The target is an ankyrin repeat domain-containing protein from Xanthomonadaceae: MTNTDLLAAIQQRNPAQVTAAIARGAQPNAHDARGYTPFHVALLTADAATARALLDGGADPRVVTKLAQGRDMGAKTLVAYRHGRAHAHPPGSREREAEFATCEGLDRLLDERGVEATLDDTHWWMKGVEDAADIADRQGRPWKAAG

The starting design is a 94-residue minibinder: MSSIAKKFLKLGLEAVKNEKLSLDYDDLKYDFGDILALIAEGISSREEREELYREVEEKFKKIAKKQGFDFEKFKKEVERMYGFLLEDIKEEKS

The site is mostly helical. Binder helix 1 meets the target's acidic Glu104, Asp107 and Asp111 and extends toward its Leu119. Helix 2 lies against target Thr122, Trp125 and Met126, while helix 4 reaches target Met126 and the loop carrying Trp143. Every structure and binding outcome described here is a computational prediction, not a measurement.

## Variant 1: Phe8Trp/Glu91Arg

With Phe8Trp/Glu91Arg, predicted binding is about the same. In helix 1, Phe8 rests against target Ala80, Asp121, Thr122 and Trp125. The larger tryptophan trades Thr122 for target His83, and binder Ile4 loses touch with target Cys103. In helix 4, Glu91 only grazes target Ala146, and arginine finds no lasting partner. The starting design remains the running best.

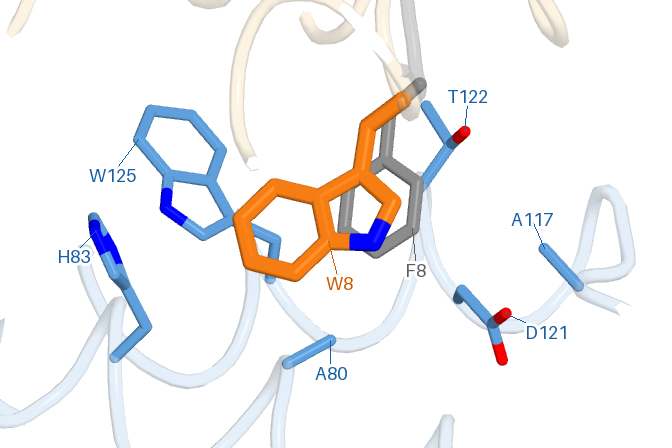
Phe8Trp, with the old side chain in gray, the new one in orange, and target residues including Ala80, His83 and Trp125 in blue. Dashes in these pictures mark polar contacts in a single prediction; only those that persist from model to model count as bonds in the text.

## Variant 2: Asp34Ile

Asp34Ile is predicted to strengthen binding greatly. The helix 2 aspartate contacts only target Met126, whereas isoleucine also reaches Thr122 and His123. A branched hydrocarbon probably suits this spot better than a carboxylate, which is costly to withdraw from water. Binder Asp31 gains a hydrogen bond to target His123, binder Tyr30 gains one to that histidine's backbone, and binder Leu85 meets target Val129. This variant becomes the running best.

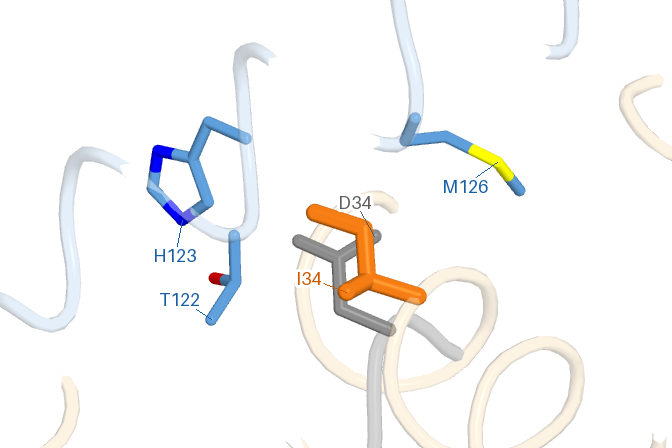
Asp34Ile beside target Thr122, His123 and Met126.

## Variant 3: Phe8Leu/Leu11Met

Predicted binding is stronger with Phe8Leu/Leu11Met, both in helix 1. Leu8 gives up target Ala80 but keeps Asp121, Thr122 and Trp125, while Met11 adds target Leu119 to Ala117 and Thr118. Elsewhere, binder Glu41 picks up target His83, and binder Leu85 loses target Met126. The longer, flexible methionine may fit better, but its effect cannot be separated from the leucine's. Both substitutions are carried forward.

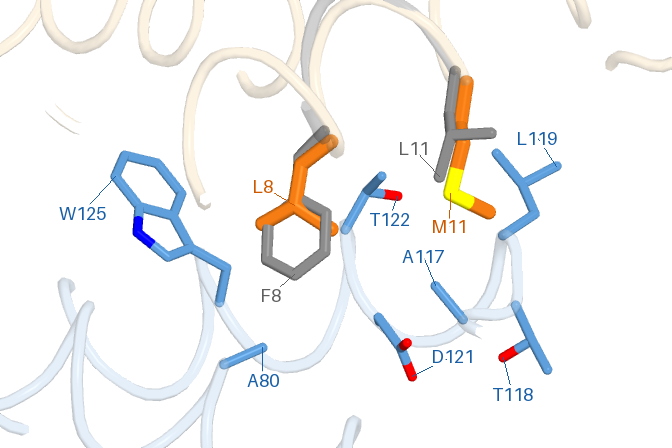
Phe8Leu/Leu11Met among target residues including Ala117, Leu119, Thr122 and Trp125.

## Variant 4: Ala15Met

Ala15Met is predicted to impair binding. Either side chain at this helix 1 position touches only target Leu119, so the contacts do not explain the loss. There may simply be little room for anything larger than a methyl group. Ala15 stays.

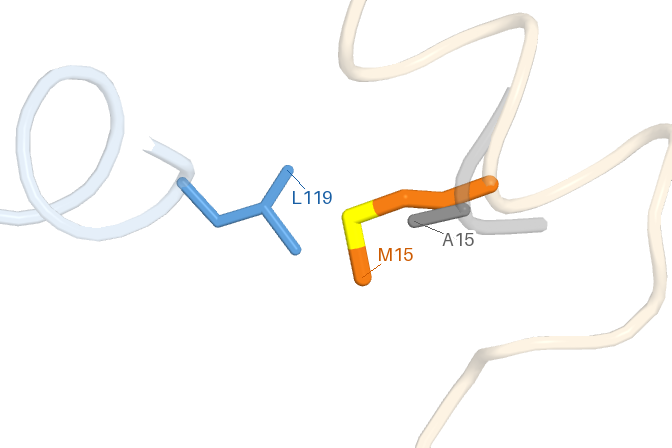
Ala15Met next to target Leu119.

## Variant 5: Ala37Lys/Glu87Lys

For Ala37Lys/Glu87Lys, predicted binding is weaker. In the running best, Ala37 of helix 2 sits against target Trp125, and lysine adds Met126. Position 87 in helix 4 goes from no stable contact to brushing target Ala145 and Ala146. Binder Phe84 gains target Ala133, while binder Glu41 loses target His83. A long, charged side chain may fit poorly at 37, though either substitution could be responsible. Neither is kept.

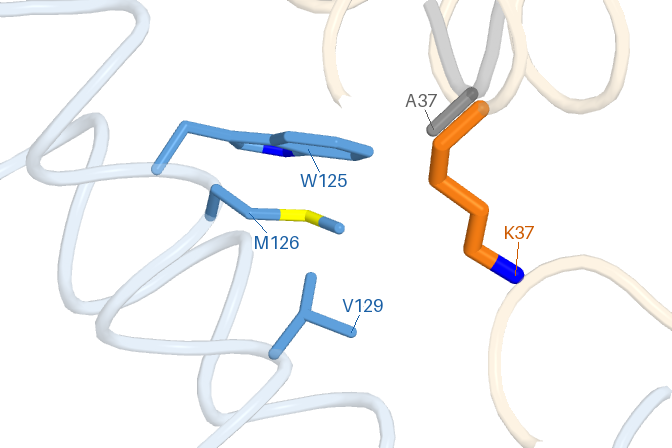
Ala37Lys with target Trp125, Met126 and Val129.

## Variant 6: Ser3Lys/Ala5Ser

The pair Ser3Lys/Ala5Ser is predicted to weaken binding. At the start of helix 1, Ser3 hydrogen-bonds to target Glu104 through both backbone and side chain. Lysine keeps only the backbone bond and brings its positive charge near target Arg108. Ser5 skims target His83 and Trp125, where alanine has no steady partner, and binder Glu41 loses His83. Repulsion is a plausible cause, but it is not tested alone. The pair is dropped.

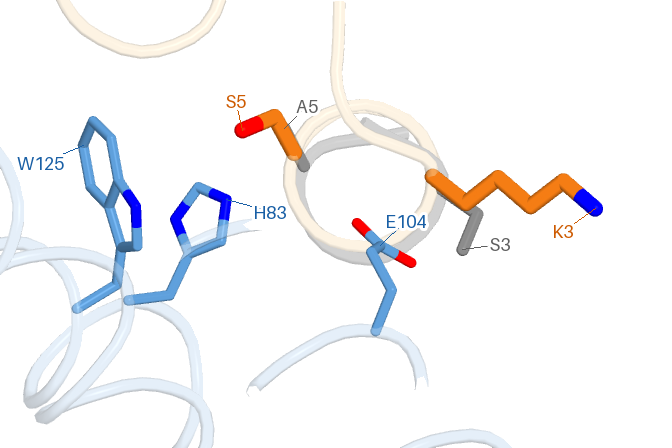
Ser3Lys/Ala5Ser near target His83, Glu104 and Trp125.

## Variant 7: Ser3Met

Ser3Met leaves predicted binding essentially unchanged. Methionine cannot reproduce the hydroxyl's hydrogen bond to target Glu104, but the backbone bond survives. This suggests that the serine side chain adds little. The running best keeps Ser3.

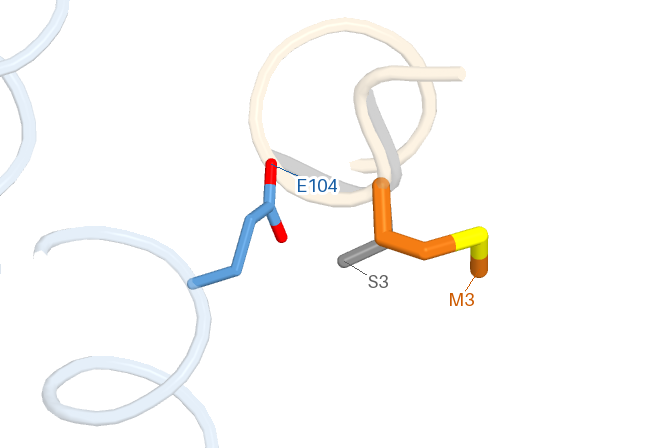
Ser3Met beside target Glu104.

## Variant 8: Ile34His

Predicted binding is much weaker with Ile34His. Histidine still contacts target Thr122 and Met126 but not His123, which also loses its hydrogen bond to binder Asp31. Binder Ala15 and Leu38 part from target Leu119 and Thr122, respectively, and new contacts from binder Ala37 and Leu85 do not compensate. Like the original aspartate, the polar ring seems a poorer match here than an aliphatic side chain. Ile34 is retained.

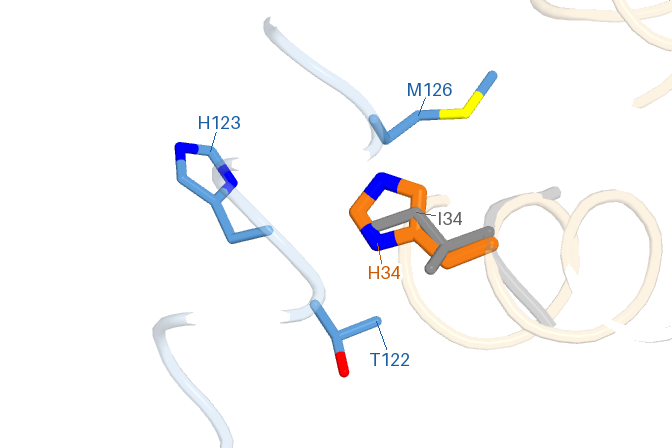
Ile34His against target Thr122, His123 and Met126.

## Variant 9: Ser2Tyr

Ser2Tyr makes no clear difference to predicted binding. Ser2, in the loop before helix 1, hydrogen-bonds to target His83 and Glu104, while tyrosine merely brushes Glu104. Far away, binder Glu92 gains contact with target Pro91. Hydrogen bonds near a chain end may be worth little because water can replace them. The substitution is not adopted.

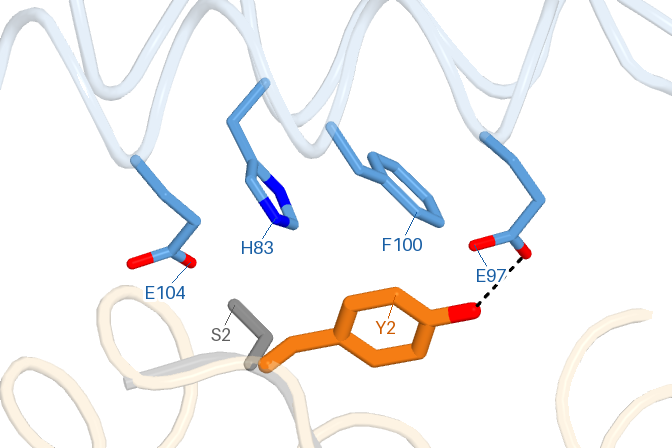
Ser2Tyr with target His83, Glu97, Phe100 and Glu104.

## Variant 10: Glu41Ala

Predicted binding holds about level with Glu41Ala. Shortening this helix 2 side chain removes a hydrogen bond to target His87 and contact with target His83. Alanine still touches target Trp125, and binder Ala37 gains target Met126. The glutamate's extra reach therefore appears dispensable, though the running best is unchanged.

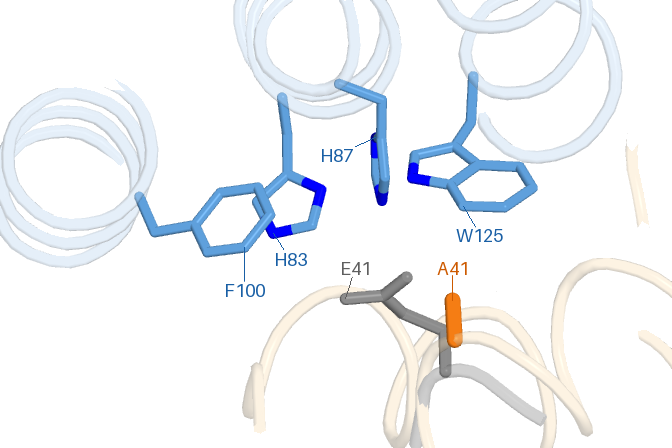
Glu41Ala near target His83, His87, Phe100 and Trp125.

## Variant 11: Leu8Lys

Leu8Lys is predicted to impair binding severely. Leucine nestles against target Asp121, Thr122 and Trp125, but the lysine variant yields no reliable model of the complex, so its contacts are unknown. Since phenylalanine, tryptophan and leucine are all accommodated, the likely problem is burying a charge, even with Asp121 nearby. Leu8 stays.

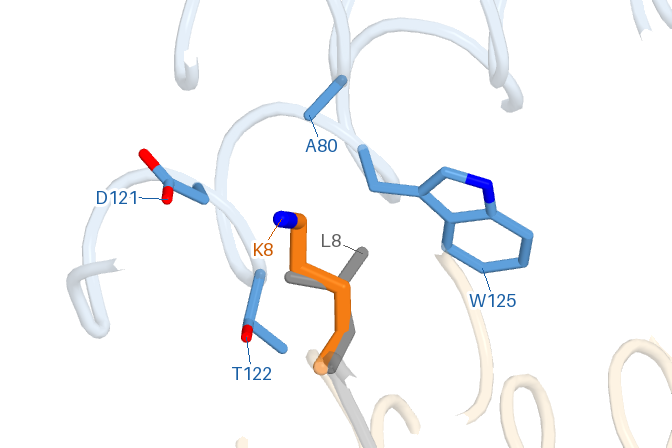
Leu8Lys with target Ala80, Asp121, Thr122 and Trp125.

## Variant 12: Ser3Asp

With Ser3Asp, predicted binding is little changed. The backbone hydrogen bond to target Glu104 persists, while the side-chain bond gives way to a close approach of negative charges. This position seems tolerant even of a nearby like charge, which is reason for caution in blaming repulsion for variant 6. Ser3 remains.

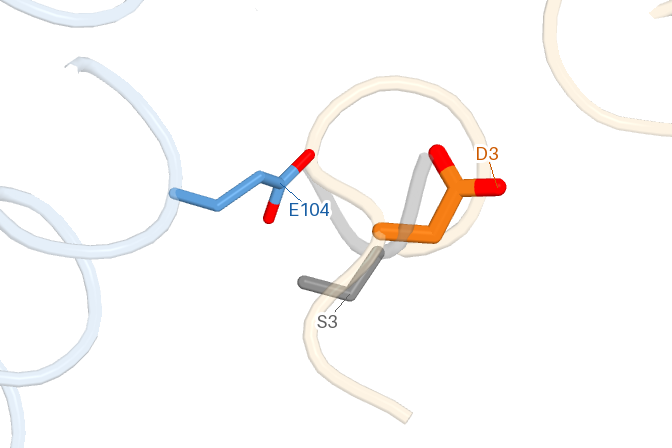
Ser3Asp next to target Glu104.

## Variant 13: Asp31His

Asp31His is predicted to weaken binding sharply. In helix 2, histidine preserves the aspartate's hydrogen bond to target His123 and also leans against that residue, but binder Leu38 loses target Thr122. These contacts hardly explain so large an effect. The small, charged aspartate may be the better hydrogen-bond partner, or the ring may nudge the helix away. The running best keeps Asp31.

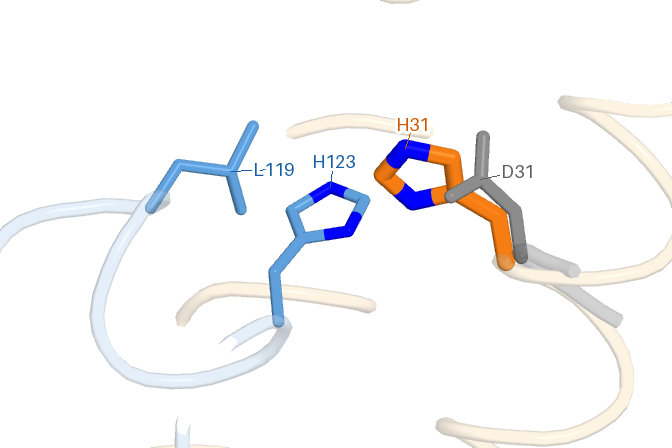
Asp31His beside target Leu119 and His123.

## Variant 14: Ala37Leu

With Ala37Leu, predicted binding is far weaker. Leucine reaches target Met126 as well as Trp125, yet binder Ile34 and Leu38 both lose target Thr122. The added bulk probably props helix 2 off the surface, gaining a local contact at its neighbours' expense. A size limit would also fit the lysine in variant 5. Ala37 is retained.

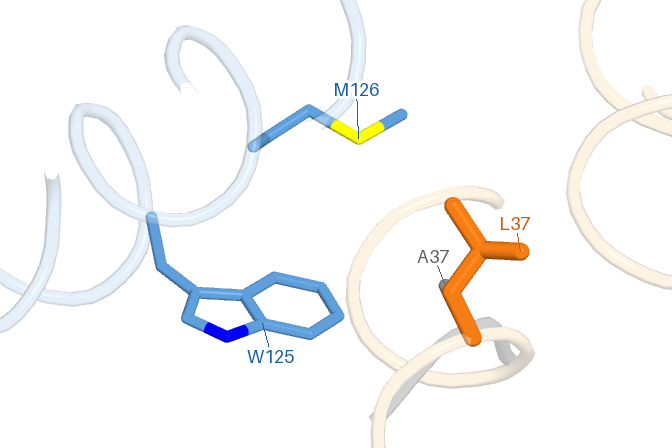
Ala37Leu against target Trp125 and Met126.

## Variant 15: Tyr82Val

Tyr82Val is predicted to impair binding. The helix 4 tyrosine lies against target Met126, which valine scarcely reaches, and the binder shifts. Its Ile34, Ala37 and Leu38 lose target His123, Trp125 and Thr122, respectively. Binder Ala5 and Leu9 now meet Trp125, and binder Asp27 forms a salt bridge with target Arg71. The large ring may help hold the binder in register, and Tyr82 stays.

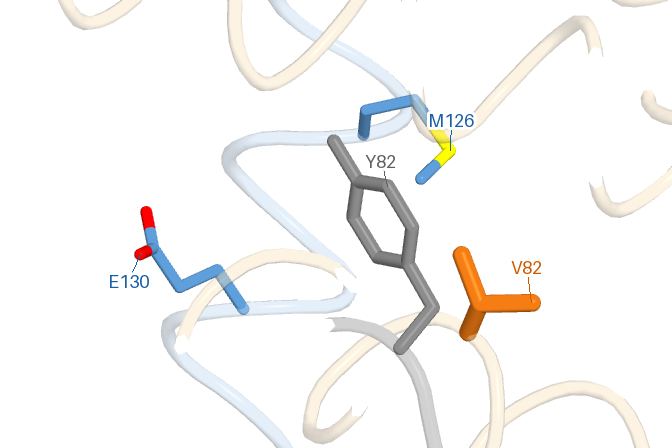
Tyr82Val near target Met126 and Glu130.

## Variant 16: Asp88Lys

Asp88Lys is predicted to improve binding. In the running best, Asp88 of helix 4 has no persistent target partner, whereas lysine lies against target Trp143. Its long hydrocarbon stem and positive tip plausibly suit the electron-rich indole ring. Binder Ala37 and Leu85 gain target Met126 and binder Glu92 gains target Pro91, while binder Glu41 loses target His83. The substitution is carried forward.

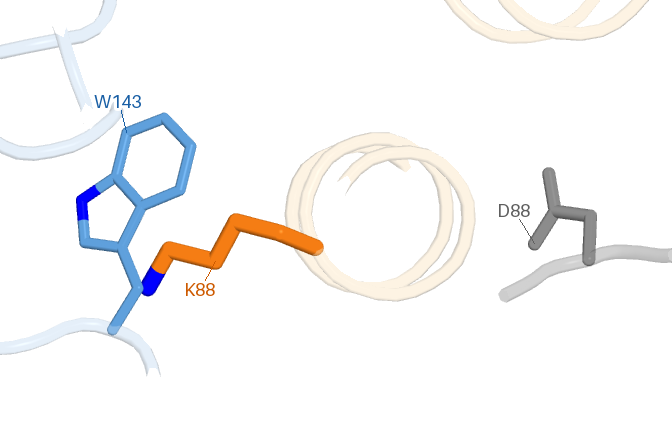
Asp88Lys beside target Trp143, with the old binder laid onto the new pose.

## The overall best and what the target favors

The overall best is Phe8Leu/Leu11Met/Asp34Ile/Asp88Lys, with a confidently modelled interface and much stronger predicted binding than the starting design: MSSIAKKLLKMGLEAVKNEKLSLDYDDLKYDFGIILALIAEGISSREEREELYREVEEKFKKIAKKQGFDFEKFKKEVERMYGFLLEKIKEEKS

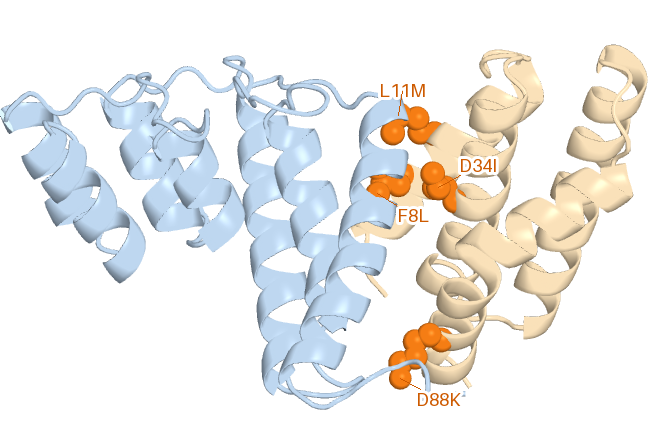
The final complex, with the target in pale blue, the binder in pale orange and side chains that differ from the start as orange spheres.

The predictions favor a close, largely nonpolar fit around target Thr122, His123, Trp125 and Met126. On the binder, that means isoleucine at 34, a hydrophobic residue at 8 and a large ring such as tyrosine at 82, with Asp31 hydrogen-bonding to target His123. Binder Leu38 is never substituted, but its contact with target Thr122 disappears in several variants with weaker predicted binding. Farther out, the predictions favor Met11, tested only together with Leu8, and Lys88 against target Trp143.

Binder positions 2, 3 and 41 appear more forgiving, since each can give up side-chain hydrogen bonding at little predicted cost. What the predictions argue against is a charge at 8, a polar residue at 34, histidine at 31, a short side chain at 82, and extra bulk at 15 or 37, where alanine fares best of the residues tried.